An isoleucine on a helix of the target sits among aromatic side chains, at the spot where a nanobody's first and second binding loops meet. The target is ABC-three component system middle component 8 from Bacillales, or possibly one domain of it.

Target sequence: MLIPHKYMNLEKSVLKMSGSIIEVFLNNKTIEFDYLFKIIERKYGIEIYELFIPSLSLLYCLGKINYIVEEDLLEWRNED

Starting nanobody: EVQLVESGGGLVQAGGSLRLSCVASGIDFDNWFMAWYRQPPGNERDWVATIFGKHTFYADSVKGRFTVSRDNAKNTLYLQMNSLEPEDTATYYCWDLGRSIWGQGTLVTVSS

The two are predicted to dock like this:
């Protein structure tokens, strides 16, 4: 376990939020950071302040998204 | 080997300020997601602040007093801590979620 037992619920929450982010990308190839944040905030409320960035980082580490720094855009990666 | 090294901790009087640094050593420093956590003596590790691109997020307990920032050229994450209170006494850790690694921590002690 990379995170202590106390934080096990945090891991489950990160996975759940990552899934919700993936659902947004099903119909959007790119999305502004602030707009994605608002969509997810509507579903998760105040949990977003701790969990959103870890959830994005998980998707980045899995090779599923890119971040375009200059435009503050998130982009879904197509393998093909 | 990739390591995160925190520094800048020490003893400070209440109302004082400290600036913590977290430097990555190794080949692939990635500061997409960097965060500060702290562990007060005898207590659980708590989230403090997070930075991603131009975006920052803070725990309510430190909002307005702490500022997270980074210098990409130096591969360094900072935490500026102002108006310190005894309750801020803790070991402070940086975390790089991209590599799932923690630093060794730097102790901050705030005396009244």

Every structure and every change in binding described here is a prediction, not a measurement. Residues are numbered sequentially along each chain, not by an antibody scheme.

That isoleucine is the target's I53. The nanobody, our binder, reaches it with CDR1 and CDR2, while CDR3 rests near target P54 and S57 and the framework meets target Y49 and E50. Mutations are always in the binder, and each variant is made from and compared with the incumbent, the best design so far.

## Variant 1: F57V

What happens when F57V puts a small, branched side chain into CDR2?

Result: The mutation is predicted to destabilize the complex greatly. Binder F57 lies against target F33, F37 and I53, a hydrophobic cluster well suited to a flat ring. Valine is probably too short to cover it, though no reliable pose emerges to confirm this.

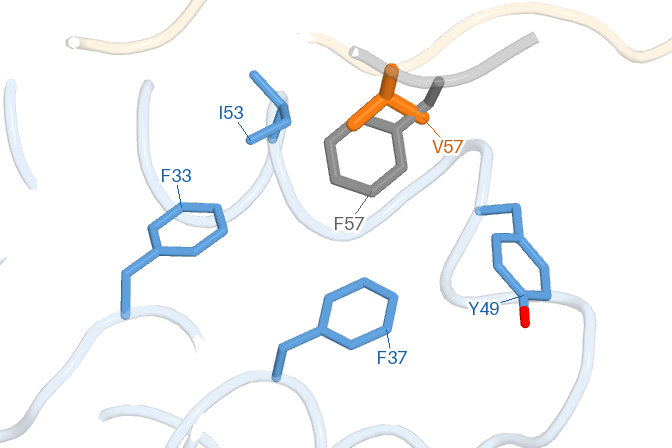
F57V beside target F33, F37, Y49 and I53, with the old side chain gray, the new one orange and target residues blue. Each close-up shows one of several predicted models, with close polar atoms joined by dashes; the text follows the consensus of the predictions, so the two can differ.

## Variant 2: F57Y

What about F57Y, which keeps the ring and adds a hydroxyl?

Result: This is computed to be strongly unfavorable, and the binder's placement is uncertain. The hydroxyl may crowd the target's hydrophobic cluster, or be buried there without a hydrogen-bond partner.

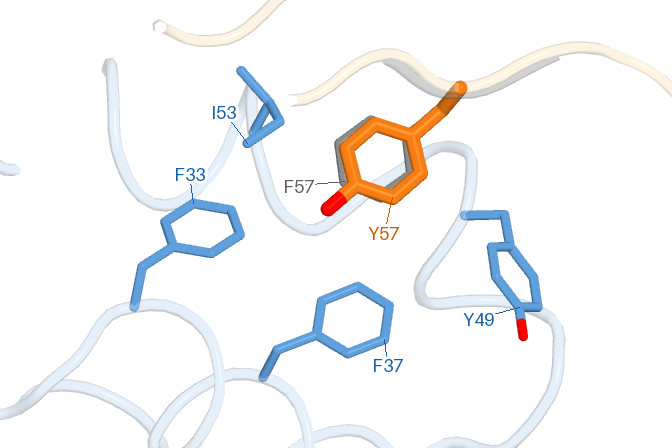
F57Y laid onto the earlier design's pose, near target F33, F37, Y49 and I53.

## Variant 3: F57I

How does F57I fare, with one more carbon than valine?

Result: It too is predicted to destabilize the complex severely, leaving no trustworthy pose. Isoleucine is hydrophobic, but it branches close to the backbone and presumably cannot span target F33, F37 and I53 as the ring does.

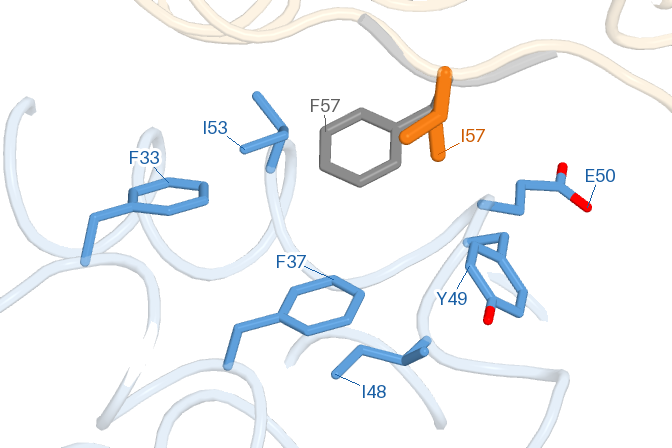
F57I superimposed on the earlier design's pose, with target F33, F37, Y49 and I53 among the residues drawn.

## Variant 4: F57M

And the long, flexible side chain of F57M?

Result: The change is computed to be unfavorable, though less so than the previous substitutions. Methionine may bend to fill part of the ring's space, but with the pose unresolved that remains an inference.

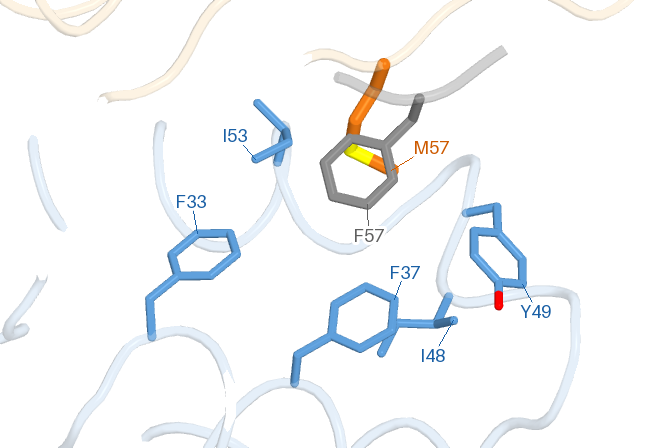
F57M near target F33, F37, I48, Y49 and I53.

## Variant 5: T50Q+H55V

What follows when T50Q+H55V lengthens one CDR2 side chain and makes another nonpolar?

Result: Together they are predicted to destabilize the complex greatly. In the incumbent, binder T50 touches target I53, while binder H55 rests on target F33 and D72 and hydrogen-bonds to the latter. Valine cannot make that bond, and glutamine may be too long for threonine's place. The variant has no dependable pose, and neither mutation can be singled out.

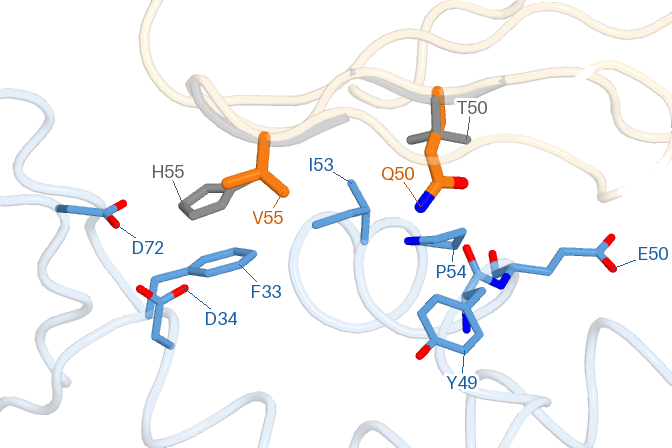
T50Q+H55V laid onto the earlier design's pose, among target residues including F33, I53 and D72.

## Variant 6: G98L

What does G98L do by giving a CDR3 glycine a side chain?

Result: It is predicted to stabilize the complex, and this variant becomes the incumbent. The glycine only grazes target C61, whereas leucine settles against both Y60 and C61. The likely benefit is the burial of nonpolar surface that had been left uncovered.

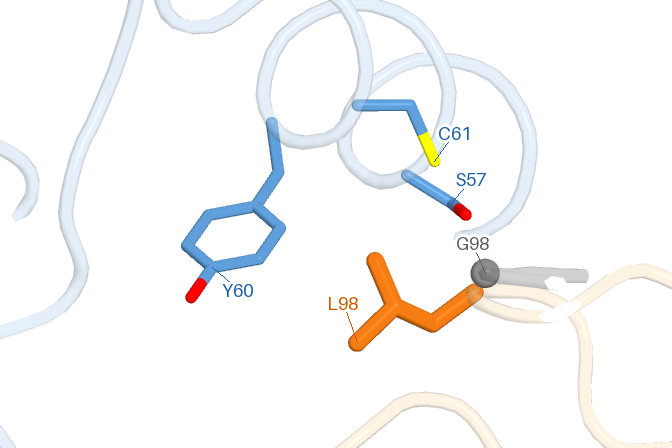
G98L next to target S57, Y60 and C61.

## Variant 7: F52L

How does CDR2 respond to F52L, an aliphatic side chain in place of an aromatic one?

Result: The computed effect is highly unfavorable. Binder F52 nestles among target F33, I53 and Y67, where its ring can meet two other rings. Leucine probably fills that space poorly, although the variant cannot be placed with confidence.

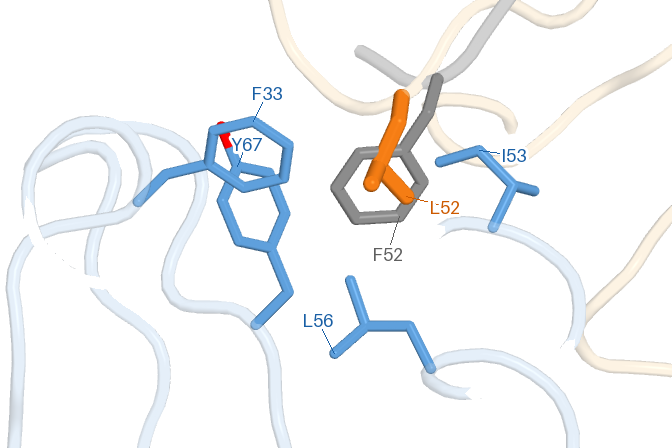
F52L with target F33, I53, L56 and Y67.

## Variant 8: F33V

Turning to CDR1, what comes of F33V?

Result: The mutation is predicted to destabilize the complex. The binder's F33 stretches across target I53, L56, S57 and Y60, while valine reaches only I53. Binder L98 also loses touch with target C61. The likely cost is a stretch of helix uncovered with nothing else moving in.

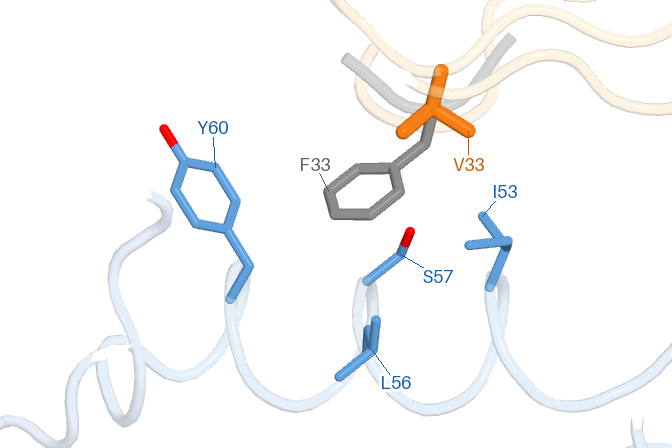
F33V facing target I53, L56, S57 and Y60.

## Variant 9: W32F+L97I

What about W32F+L97I, conservative mutations in CDR1 and CDR3?

Result: The pair is computed to be favorable and is carried forward. Binder W32 lies on target Y60 and Y67, whereas the smaller F32 meets V69. Position 97 stays on target P54. In the framework, binder Y37 gains a hydrogen bond to target E50, and binder E44 touches target I3. A small resettling of the whole binder may explain the gain, which cannot be assigned to either mutation.

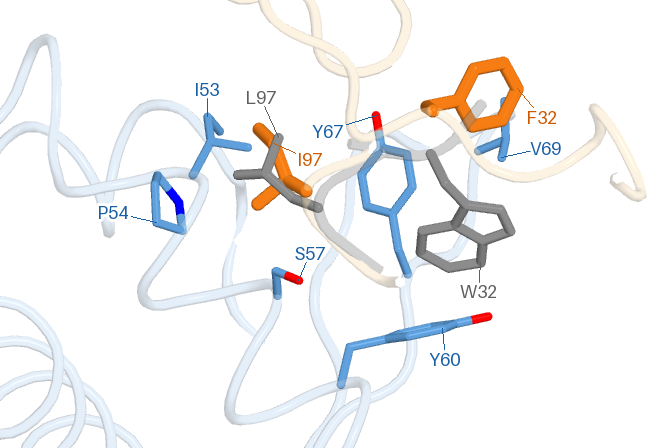
W32F+L97I with target residues including P54, Y60, Y67 and V69.

## Variant 10: F33L+H55L

What happens when F33L+H55L puts leucine in both CDR1 and CDR2?

Result: The combination is predicted to destabilize the complex severely, and no convincing pose is found. Leucine offers less surface than binder F33 spreads over target I53, L56, S57 and Y60, and it cannot reproduce the hydrogen bond from binder H55 to target D72. Both variants that replace H55 fare badly, but each carries a second mutation.

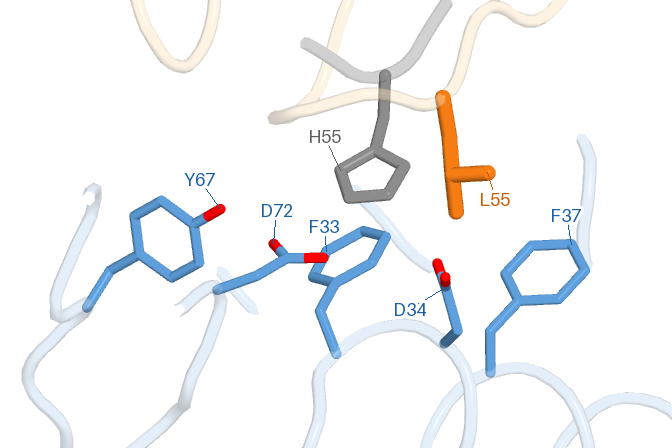
H55L near target F33, D34, F37, Y67 and D72.

## Variant 11: S100N

What does S100N bring to CDR3 with its slightly longer polar side chain?

Result: S100N is predicted to stabilize the complex and joins the incumbent. Serine has no lasting contact with the target, but asparagine's amide hydrogen-bonds to target Y7. Binder W95 now meets target L10 and P54, and binder Y37 leans on target E50, although binder E44 leaves target I3. The benefit may come from this wider tightening as much as from the new bond.

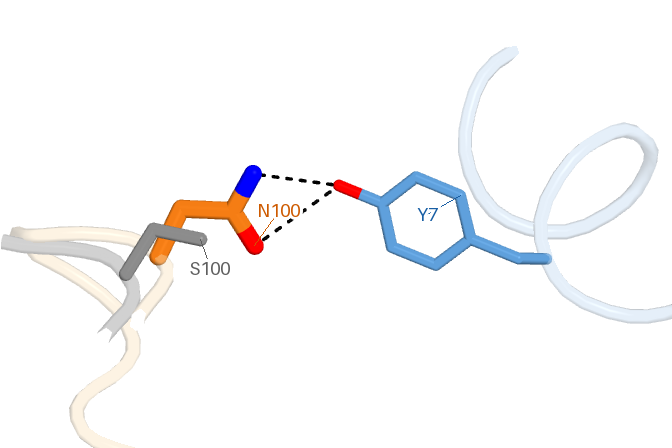
S100N beside target Y7.

## Variant 12: T50A

What is the effect of trimming a CDR2 threonine with T50A?

Result: It is computed to be strongly unfavorable. Binder T50 sits against target I53, which alanine scarcely reaches, and binder W95 comes away from target P54. Threonine's short branch probably fills a gap in the middle of the interface and helps seat its neighbors.

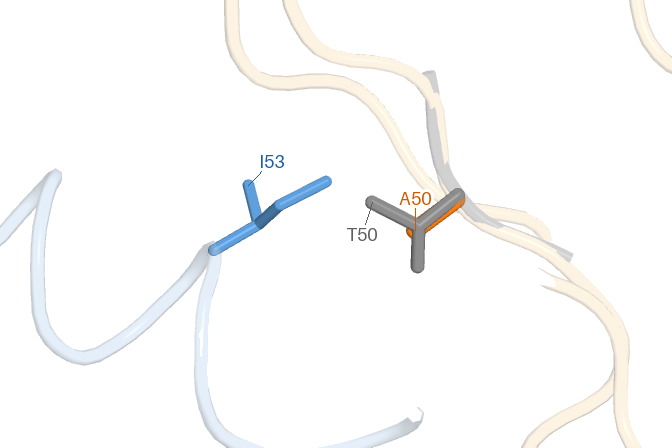
T50A opposite target I53.

## Variant 13: T50G+N100E

How does T50G+N100E fare, removing a side chain in CDR2 and adding a charge in CDR3?

Result: A large destabilization of the complex is predicted. Glycine hardly touches target I53, and glutamate loses the hydrogen bond to target Y7. Binder F32 and Y37 give up packing against target Y67 and E50 respectively, and the salt bridge from binder K54 to target D72 disappears. New contacts from binder F57 to target Y49 and binder L98 to target S57 evidently do not compensate. The outcome agrees with T50A, but glutamate's share is unknown.

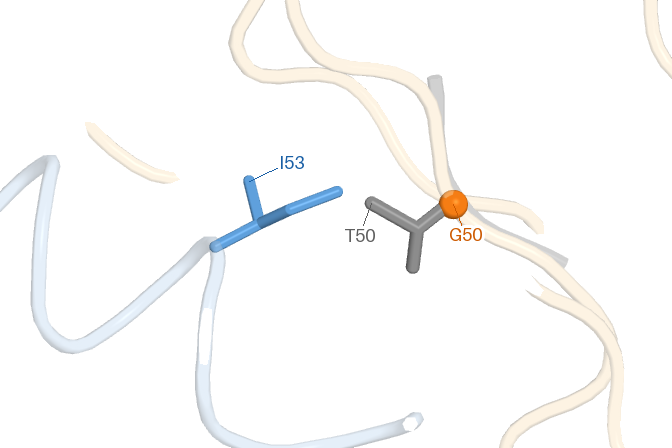
T50G opposite target I53.

## Variant 14: W95D

What if W95D places a small acid at the base of CDR3?

Result: This is computed to be unfavorable. Tryptophan covers target L10 and P54, nonpolar residues that offer a carboxylate nothing, and aspartate makes no stable contact. Binder Y37 also loses its hold on target E50, and binder R45 its backbone hydrogen bond to target K6, although binder L98 picks up target S57. The large ring seems to brace the neighboring framework contacts.

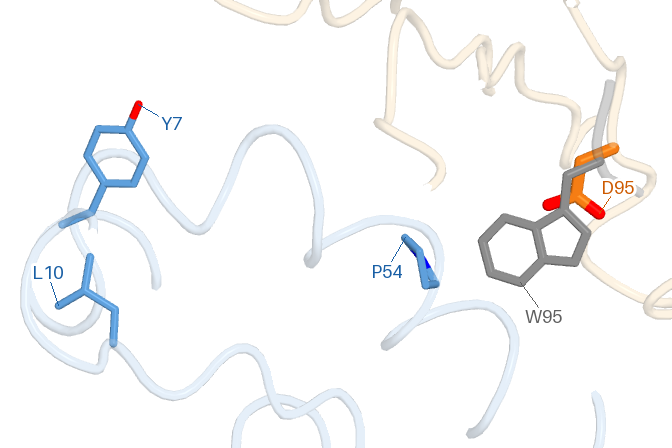
W95D with target Y7, L10 and P54.

## Variant 15: F33G+G53Y

What happens when F33G+G53Y takes a ring out of CDR1 and puts one into CDR2?

Result: The exchange is predicted to stabilize the complex, giving a new incumbent. Glycine at binder position 33 only brushes target I53, but binder F32 moves onto target L56, S57 and Y60, much of the surface the old ring covered. Meanwhile binder Y53 lies against target Y67 and V69, where glycine made no steady contact.

Why the contrast with F33V? There, no neighbor took over the vacated surface. Here, glycine may leave room for F32 to do so while tyrosine extends the interface, though the two mutations are not tested apart.

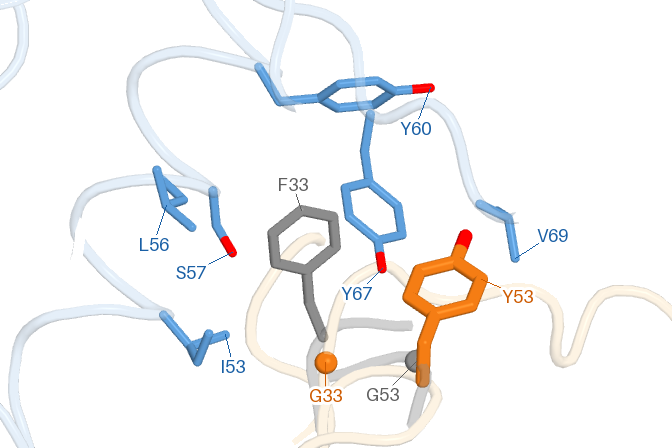
F33G+G53Y with target I53, L56, S57, Y60, Y67 and V69.

## Variant 16: F57T+L98F

What about F57T+L98F, with a polar residue in CDR2 and an aromatic one in CDR3?

Result: The pair is computed to be unfavorable. Threonine touches target Y49 and hydrogen-bonds to its backbone, but abandons target F33, F37 and I53. At binder position 98, phenylalanine keeps target Y60 and C61 and loses S57. Given the earlier mutations at position 57, the missing ring is a plausible cause, though L98F may contribute.

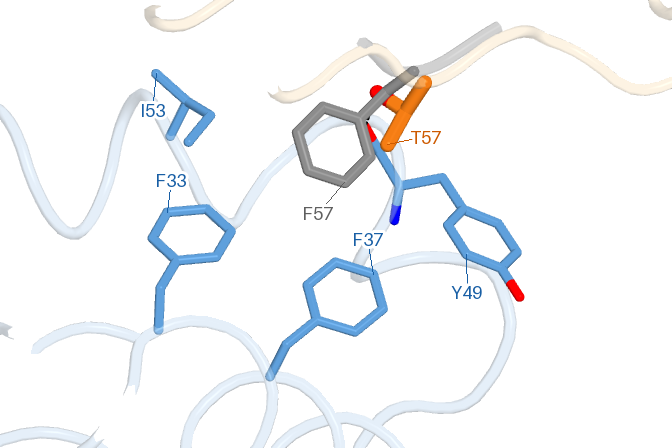
F57T near target F33, F37, Y49 and I53.

## Variant 17: F57V+N100F

How does the present incumbent take F57V+N100F?

Result: These mutations are predicted to destabilize the complex greatly. Valine reaches target Y49 but not the hydrophobic cluster, and binder I97 loses target I53. By now binder N100 only skims target I3, and phenylalanine finds no steady partner in its place. The result echoes F57V alone.

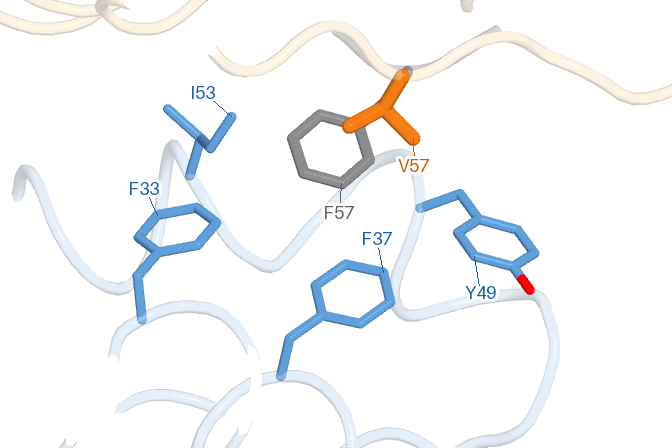
F57V with target F33, F37, Y49 and I53.

## Variant 18: F57L+I97K

What comes of F57L+I97K, which includes a positive charge in CDR3?

Result: The computed change is strongly unfavorable. Leucine keeps target F37 and adds Y49, but misses F33 and I53. Lysine stays on target P54 while losing I53, and binder W95 slips off P54. Both mutations thus withdraw from target I53, and a charge probably suits this nonpolar patch poorly, but their effects cannot be separated.

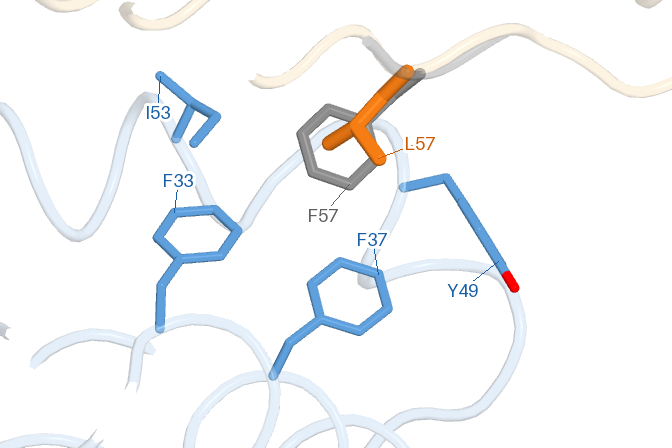
F57L among target F33, F37, Y49 and I53.

## Variant 19: G33N+Y53N

What does G33N+Y53N do, with an asparagine in each of CDR1 and CDR2?

Result: It is predicted to destabilize the complex. Binder N33 touches target I53, but binder F32 leaves target L56 and S57. Binder N53 keeps contact with target Y67 and hydrogen-bonds to it, while giving up V69, which binder N31 now meets. The added polar contacts apparently do not repay the lost aromatic packing, and a side chain at position 33 may displace F32.

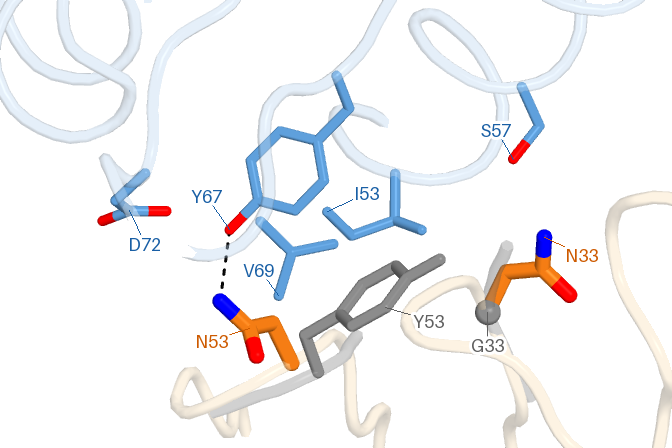
G33N+Y53N with target I53, S57, Y67, V69 and D72.

## What this target wants

The best design is variant 15, which carries W32F+F33G+G53Y+L97I+G98L+S100N. It is computed to be far more favorable than the start, and its interface is predicted with confidence.

Final sequence: EVQLVESGGGLVQAGGSLRLSCVASGIDFDNFGMAWYRQPPGNERDWVATIFYKHTFYADSVKGRFTVSRDNAKNTLYLQMNSLEPEDTATYYCWDILRNIWGQGTLVTVSS

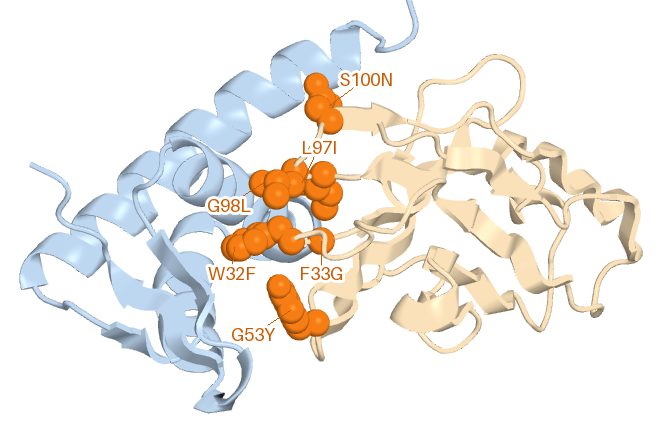
The whole final complex, with the target pale blue, the binder pale orange and the side chains that differ from the start as orange spheres.

The predictions favor close nonpolar packing around target I53 and the nearby F33, F37 and Y67. On the binder, that means phenylalanine at 52 and 57 and threonine at 50. Every replacement tried at these positions scores against the design, even tyrosine at 57.

They also favor covering the rest of that helical face. Binder F32, with glycine beside it at 33, lies on target L56, S57 and Y60. In CDR3, W95 and I97 cover target P54, and L98 extends to target Y60 and C61. Binder Y53 adds a ring against target Y67 and V69, although its benefit is seen only together with F33G.

Polar groups belong where they have partners: binder K54 and H55 at target D72, and binder Y37 at target E50, next to the framework's W47. Binder N100 is favored over serine, though its hydrogen bond does not persist in the final model.

The predictions argue against shrinking binder position 50, placing charges at 95 or probably 97, and exchanging a well-packed ring for a small hydrogen-bonding side chain. Removing a ring is favored only where another takes over its surface.